# Minibinder variants against the uncharacterized 18.2 kDa protein of Acholeplasma phage L2

The target is the uncharacterized 18.2 kDa protein of Acholeplasma phage L2.

Target sequence: MQENAMEAANWALTIFFYGLSWFIAVGSIMILWPVWEYLKKKAHEQKLKGEEIIVAQAMTEQKLTIDFLREEAAVKELERLKAESLEIKERNAVEIDGIDYQGLTTIELKAKAKELGITGISRRSKNQLIEDIKQALIEQAVETENVVLNDDAHAHAVASV

Starting binder sequence: SDDDEERQKEMQRRVNELLDRHEKAVDVAEEFADSLSDDNEDIKKRLKELAKSYKENLKALRKEEDPEGAEKLVEEHSELVDKAMDIIEELNQ

A model of the two together, with the target as the first chain:
Amino acid sequence: MQENAMEAANWALTIFFYGLSWFIAVGSIMILWPVWEYLKKKAHEQKLKGEEIIVAQAMTEQKLTIDFLREEAAVKELERLKAESLEIKERNAVEIDGIDYQGLTTIELKAKAKELGITGISRRSKNQLIEDIKQALIEQAVETENVVLNDDAHAHAVASV
Amino acid sequence: SDDDEERQKEMQRRVNELLDRHEKAVDVAEEFADSLSDDNEDIKKRLKELAKSYKENLKALRKEEDPEGAEKLVEEHSELVDKAMDIIEELNQ
């Protein structure tokens, strides 16, 4: 019951002191305006002598920050293009094989899966075998490309000391 | 004057932090160039040359003490970024 009366009194006192504080703060600034203008002039004059280095560094930082944002967008696009290129190579590896896997018998699919090193083939359905074969061909194409890239990357890293 | 020195040190620290981020972007460009097949030899070569120029520019920026020299190196860096964006636009065509 006293909680509402206490809250109302605290709220009223808070509003009063907030208003008084704001009035004092605004009034103090307006009374000190000529002093403020004078100090601003002196600070400006001192700042001009030392500011050339600070301004050049700030411009460097700003330009580099803008360049980084552009580079981040470029990195994102390069990563997207890399993923897209890998997908195309995987798709082309499946197309180069050229085999209609739906037309193969289960025995032929198991032989192909065994050739690719796939395990657990005796329990798999025809459709599972086809998917497993396609995935293994994609992985094989990716591994071949990675070996070539690692040779180039290793040579480049050694040369770029 | 002591406050100005502290501001200069803090700004240099932030610039070095930005340069570290730029070096990571160079690493991505090199990895992408390495992932390109021999069919894209022209773009692969241009990306590798660009990455090399980026590394040299960043190394020079870290060592540059003259504000006028740093400004020149930053303009060169922006030209390298422009070249990177041109390559990406070509790849998207």

All structures and outcomes described here are computed predictions, and none has been measured.

## E75D+A84L

The binder replacements E75D+A84L are predicted to outperform the starting sequence, which is the initial baseline. Both lie in helix 4. Binder E75 only grazes target K63, whereas the shorter D75 forms a salt bridge with it. Binder A84 has no steady partner, while L84 reaches target A74, whose small side chain plausibly leaves room for a larger hydrophobic neighbour. Either contact could account for the gain, and both replacements are carried into the new baseline.

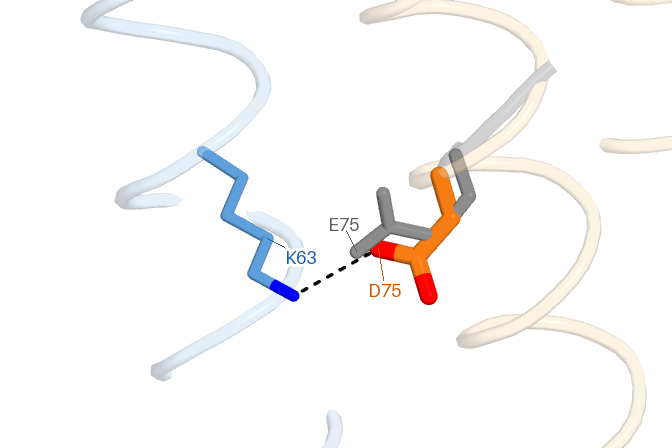
Binder E75D beside target K63, with the old side chain in gray, the new one in orange and the target residue in blue. Only one of the repeated predictions is pictured each time, with dashes for its possible hydrogen bonds; the description keeps to bonds found in a majority of the models.

## Q12T+D75E

Q12T+D75E is probably a loss for predicted binding. Binder position 12, in helix 1, makes no lasting target contact as glutamine or threonine, and the restored E75 keeps the salt bridge to target K63. The differences lie elsewhere in helix 1: binder D4, M11 and R14 lose their packing with target I54, Q57 and E61, respectively. Binder R7 meets target W33 and E37, but D4 also approaches that glutamate. Repulsion between these acids may contribute, although neither replacement explains the shift directly. The baseline is unchanged.

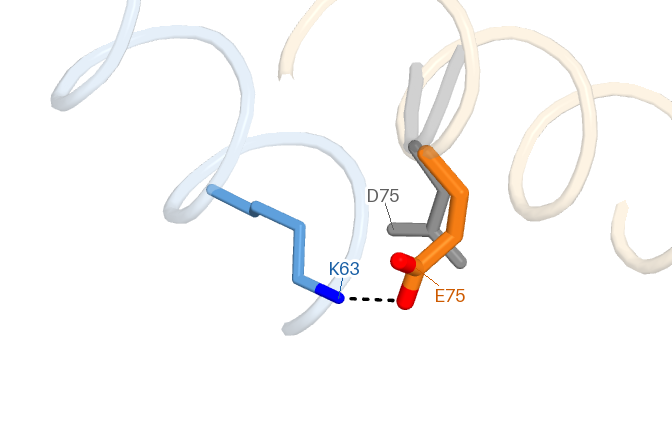
Binder D75E and target K63, with the previous binder superposed on the new pose.

## H22L+V28N

As far as binding the target goes, H22L+V28N is predicted to be detrimental. In the baseline, binder H22, in the loop after helix 1, lies against target L64, D67, F68 and E71 and hydrogen-bonds to E71 and the L64 backbone. Binder V28, in helix 2, rests on target V75.

The design cannot be placed reliably on the target, so any explanation depends on the old contacts. A leucine side chain cannot supply the hydrogen bonds of histidine, and polar asparagine is a poor partner for valine. Either could matter, and neither is kept.

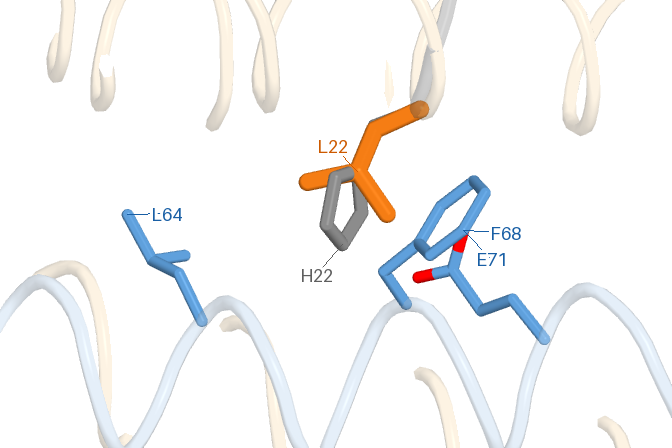
Binder H22L with target L64, F68 and E71, the previous binder overlaid on the new pose.

## Q12L+F32Y

With Q12L+F32Y, modelled binding probably suffers. Binder position 12 again has no steady partner. In helix 2, binder Y32 sits against target L78, L81 and K82, just as F32 does. Elsewhere, binder V28 gains target E79, binder D4 loses target I54, and binder D38 comes near the like-charged target E131. That approach, or the added hydroxyl beside a leucine patch, may carry a cost, but the contacts show no clear cause. The baseline stands.

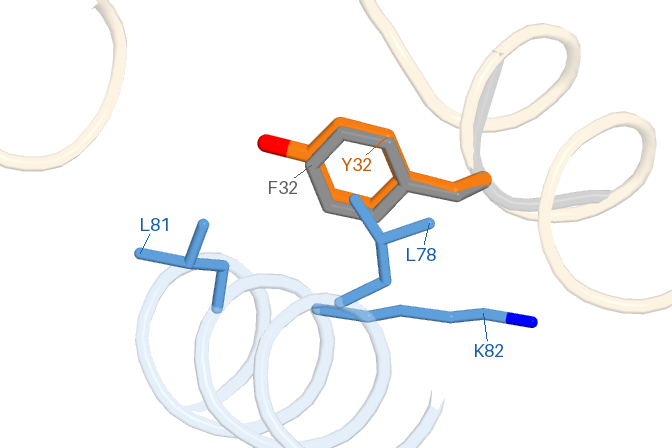
Binder F32Y with target L78, L81 and K82, the previous binder overlaid on the new pose.

## S78Y+L84V

For the S78Y+L84V design, binding is expected to decrease relative to the baseline. Before these helix 4 replacements, binder S78 hydrogen-bonds to target D67 and binder L84 contacts target A74. After them, no dependable binding arrangement emerges. Tyrosine may be too bulky for the serine site, while valine is shorter than leucine and less suited to a helix. The two effects cannot be separated, and the design is set aside.

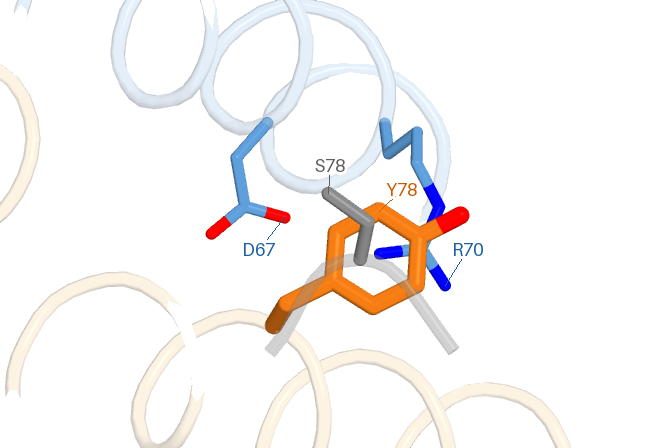
Binder S78Y shown with target D67 and R70.

## V81H+N92W

Relative to the baseline, V81H+N92W is predicted to bind worse. Binder V81 nestles among target D67, R70 and E71, and binder N92, at the end of helix 4, hydrogen-bonds to target E77 and R80. The placement of the new design is too uncertain to assign contacts. Histidine may crowd the valine site, and tryptophan cannot both donate and accept hydrogen bonds as the asparagine amide does. Neither replacement is retained.

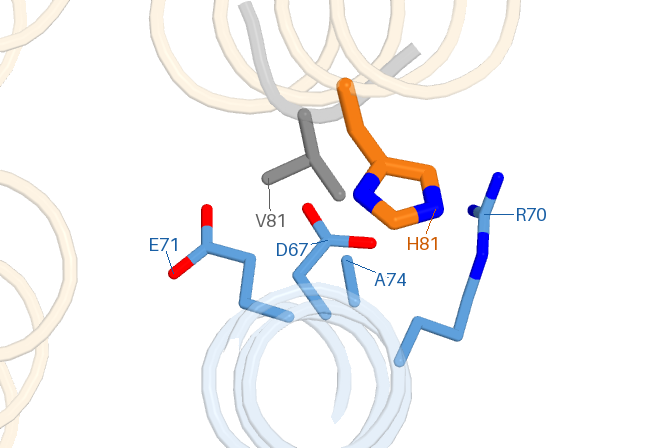
Binder V81H shown with target D67, R70, E71 and A74.

## Q12W+H22Y

The pair Q12W+H22Y is predicted to underperform the baseline. Binder W12, like Q12, finds no steady partner. Binder Y22 keeps the packing partners of histidine and hydrogen-bonds to the backbone of target L64 and F68, but loses the bond to target E71.

Helix 1 contacts also shift: for example, binder V15 takes over from L19 against target L64, and binder M11 from R14 against target E61. The missing hydrogen bond or the larger ring may be responsible, though an indirect effect of W12 is not excluded. The baseline keeps Q12 and H22.

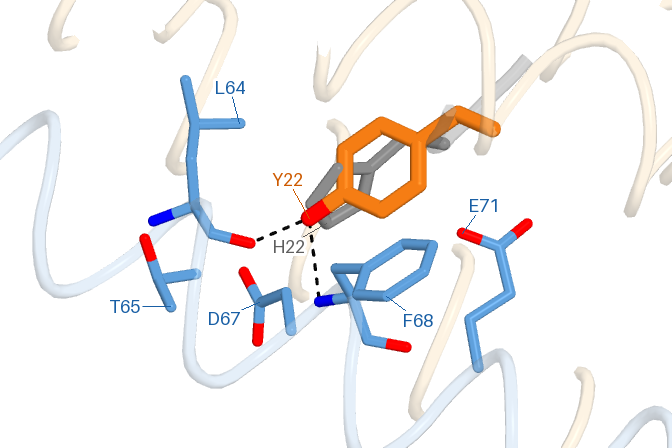
Binder H22Y shown with target L64, T65, D67, F68 and E71.

## H22R+V81R

H22R+V81R is a large loss for predicted binding. Binder H22 and V81 both contact target D67 and E71 in the baseline, so arginine might seem a good match in charge, yet the design has no trustworthy pose. A likely reading is that these sites need compact side chains, and binder R81 could also be repelled by target R70. Both replacements are dropped.

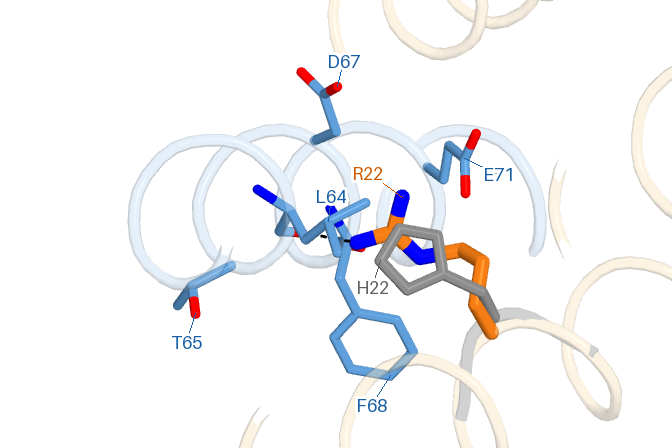
Binder H22R with target L64, T65, D67, F68 and E71, the previous binder superposed on the new pose.

## Q8K+A25V

As far as modelled binding goes, Q8K+A25V is roughly neutral. Binder Q8, in helix 1, only brushes target I53 and Q57, and K8 remains marginal beside Q57. In helix 2, binder A25 skims target E71 and V75, whereas V25 packs properly against E71. Binder V28 gains target L78, but binder D4, V15 and H77 lose packing with target I54, E61 and D67, respectively. These changes may offset one another, and the baseline is retained.

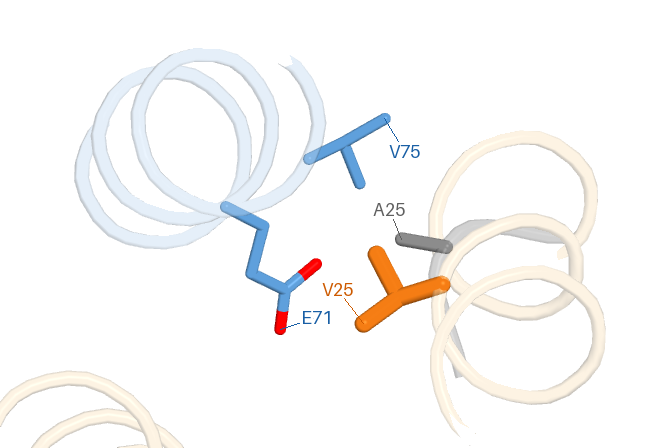
Binder A25V shown with target E71 and V75.

## Q8K+M11N

With Q8K+M11N, predicted binding is essentially unaffected. Binder K8 again only grazes target Q57. One turn along helix 1, binder M11 lies on target Q57 and A58, while the shorter, polar N11 keeps Q57 alone. Binder D4, V15 and L19 also lose contacts, and binder V28, S37 and D39 pick up target E79, N146 and V147, respectively. This part of helix 1 appears tolerant, or its losses are compensated. Neither replacement is carried forward.

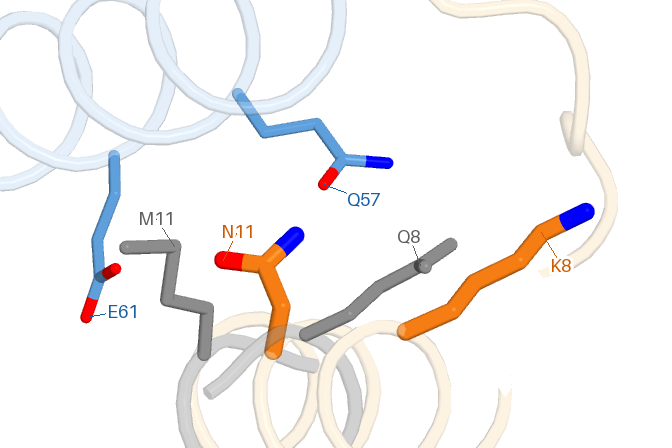
Binder M11N and Q8K with target Q57 and E61, the previous binder overlaid on the new pose.

## V81K+D82A

For the V81K+D82A design, binding is expected to fall far below that of the baseline. Both helix 4 residues originally engage target R70, V81 by packing and D82 through a salt bridge. The new design cannot be positioned with confidence. Removing the acid while adding a neighbouring positive charge plausibly turns attraction to R70 into repulsion. Histidine, arginine and lysine at binder position 81 all accompany losses, which suggests a preference for a small hydrophobic residue, although each comes with a second replacement. The baseline is unchanged.

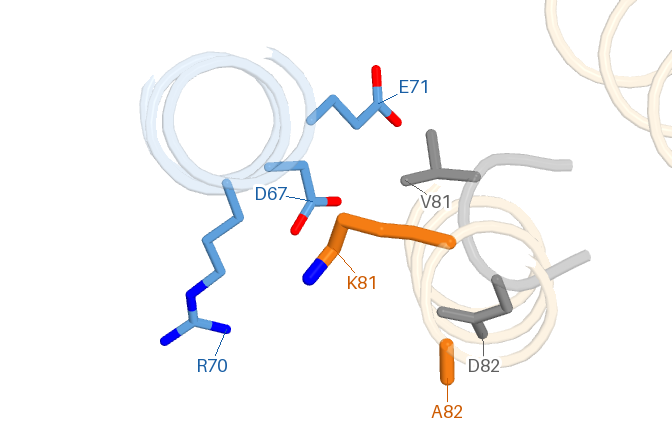
Binder V81K and D82A shown with target D67, R70 and E71.

## P67L+D75K

Relative to the baseline, P67L+D75K is predicted to bind about the same. Early in helix 4, binder P67 contacts target I53, whereas L67 lies against target V55 and A56. Binder K75 gives up the salt bridge to target K63, and binder S78 loses its hydrogen bond to target D67. New packing, including binder L61 against target L64, may compensate. Neither polar contact seems indispensable in this setting. The design is not adopted.

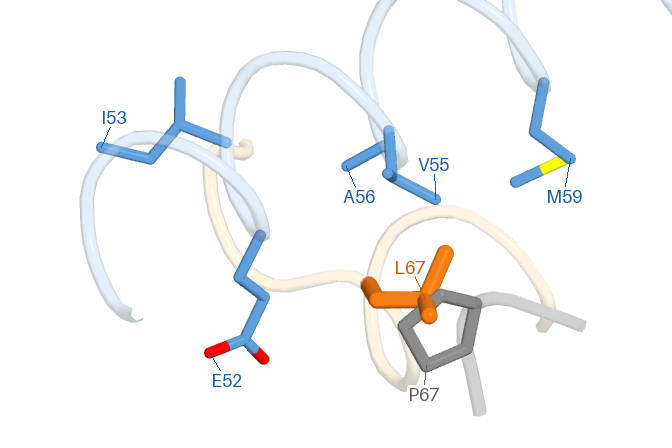
Binder P67L shown with target E52, I53, V55, A56 and M59.

## A25V+L58R

The replacements A25V+L58R are predicted to outperform the baseline. Binder V25 settles against target E71 and V75, which alanine scarcely reaches. In helix 3, binder L58 has no steady target contact, and R58 just touches target F68. Helix 1 adjusts as well: binder Q8 hydrogen-bonds to target Q57, binder M11 gains target T60, and binder V15 moves from target E61 to L64, which binder L19 leaves.

Valine plausibly fills a gap, but Q8K+A25V is neutral, so the gain may depend on R58 or on the combination. Both replacements enter the baseline.

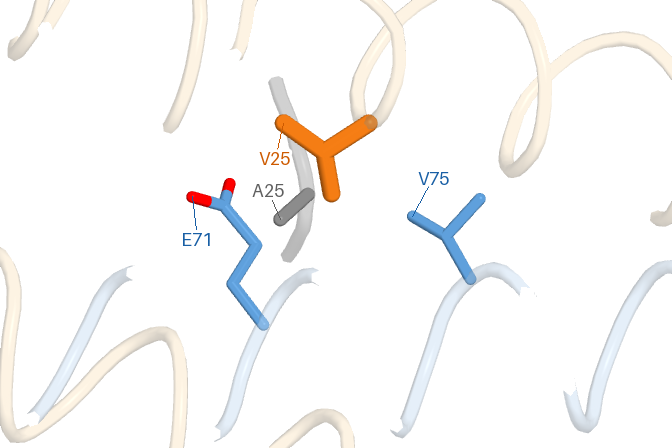
Binder A25V beside target E71 and V75.

## A29I+A70I

A29I+A70I is a slight gain for predicted binding. Binder position 29, in helix 2, makes only glancing contact with target L78 as either alanine or isoleucine. The same holds for binder position 70, in helix 4, and target T60. The contacts therefore do not explain the gain, although the larger side chains might improve packing within the binder. Both replacements are kept.

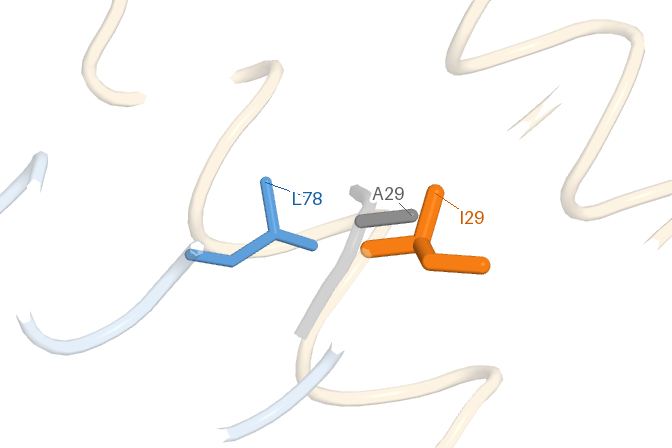
Binder A29I shown with target L78.

## The resulting design and what the target favors

The best design combines E75D+A84L, A25V+L58R and A29I+A70I. It is predicted to bind far better than the start, with moderate confidence in its interface.

Final binder sequence: SDDDEERQKEMQRRVNELLDRHEKVVDVIEEFADSLSDDNEDIKKRLKELAKSYKENRKALRKEEDPEGIEKLVDEHSELVDKLMDIIEELNQ

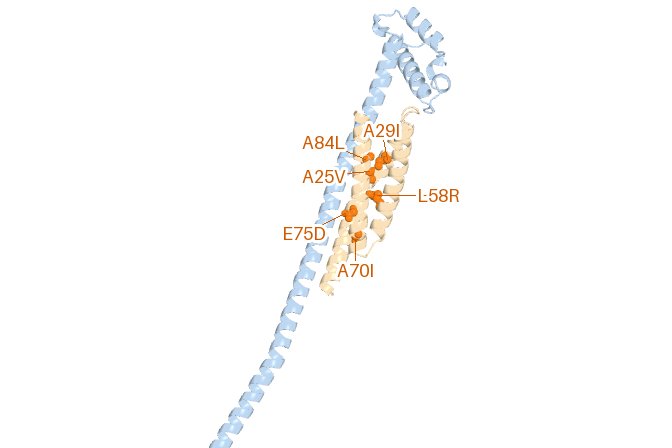
The whole final complex, with the target in pale blue, the binder in pale orange and side chains that differ from the start as orange spheres.

The predictions favor a binder that follows the helical target surface from I54 to K82 and covers its hydrophobic residues. Binder V15, L18, L19 and V74 cover the region of target L64 and F68. Binder V25 and V28 meet target V75, binder L84, M85 and I88 surround target A74, and binder F32 and L91 lie on target L81.

Polar partners complete the interface. Binder D75 and D82 pair with target K63 and R70, respectively, although the K63 bridge appears dispensable. Hydrogen bonds link binder H77 to target E71, binder S78 to target D67, and binder N92 to target E77 and R80. Histidine is favored at binder position 22, where it finally packs against target F68 and E72 without its earlier hydrogen bonds, so its shape may matter as much as its polarity.

Because the replacements come in pairs, preferences at single positions remain inferences. The predictions favor keeping binder V81 compact and nonpolar beside an acidic D82, and they tolerate the changes tried at binder positions 8, 11 and 67. They disfavor designs with bulky aromatics at binder positions 78 or 92, added polarity at 28 and probably 32, and above all long, positively charged side chains at 22 or 81.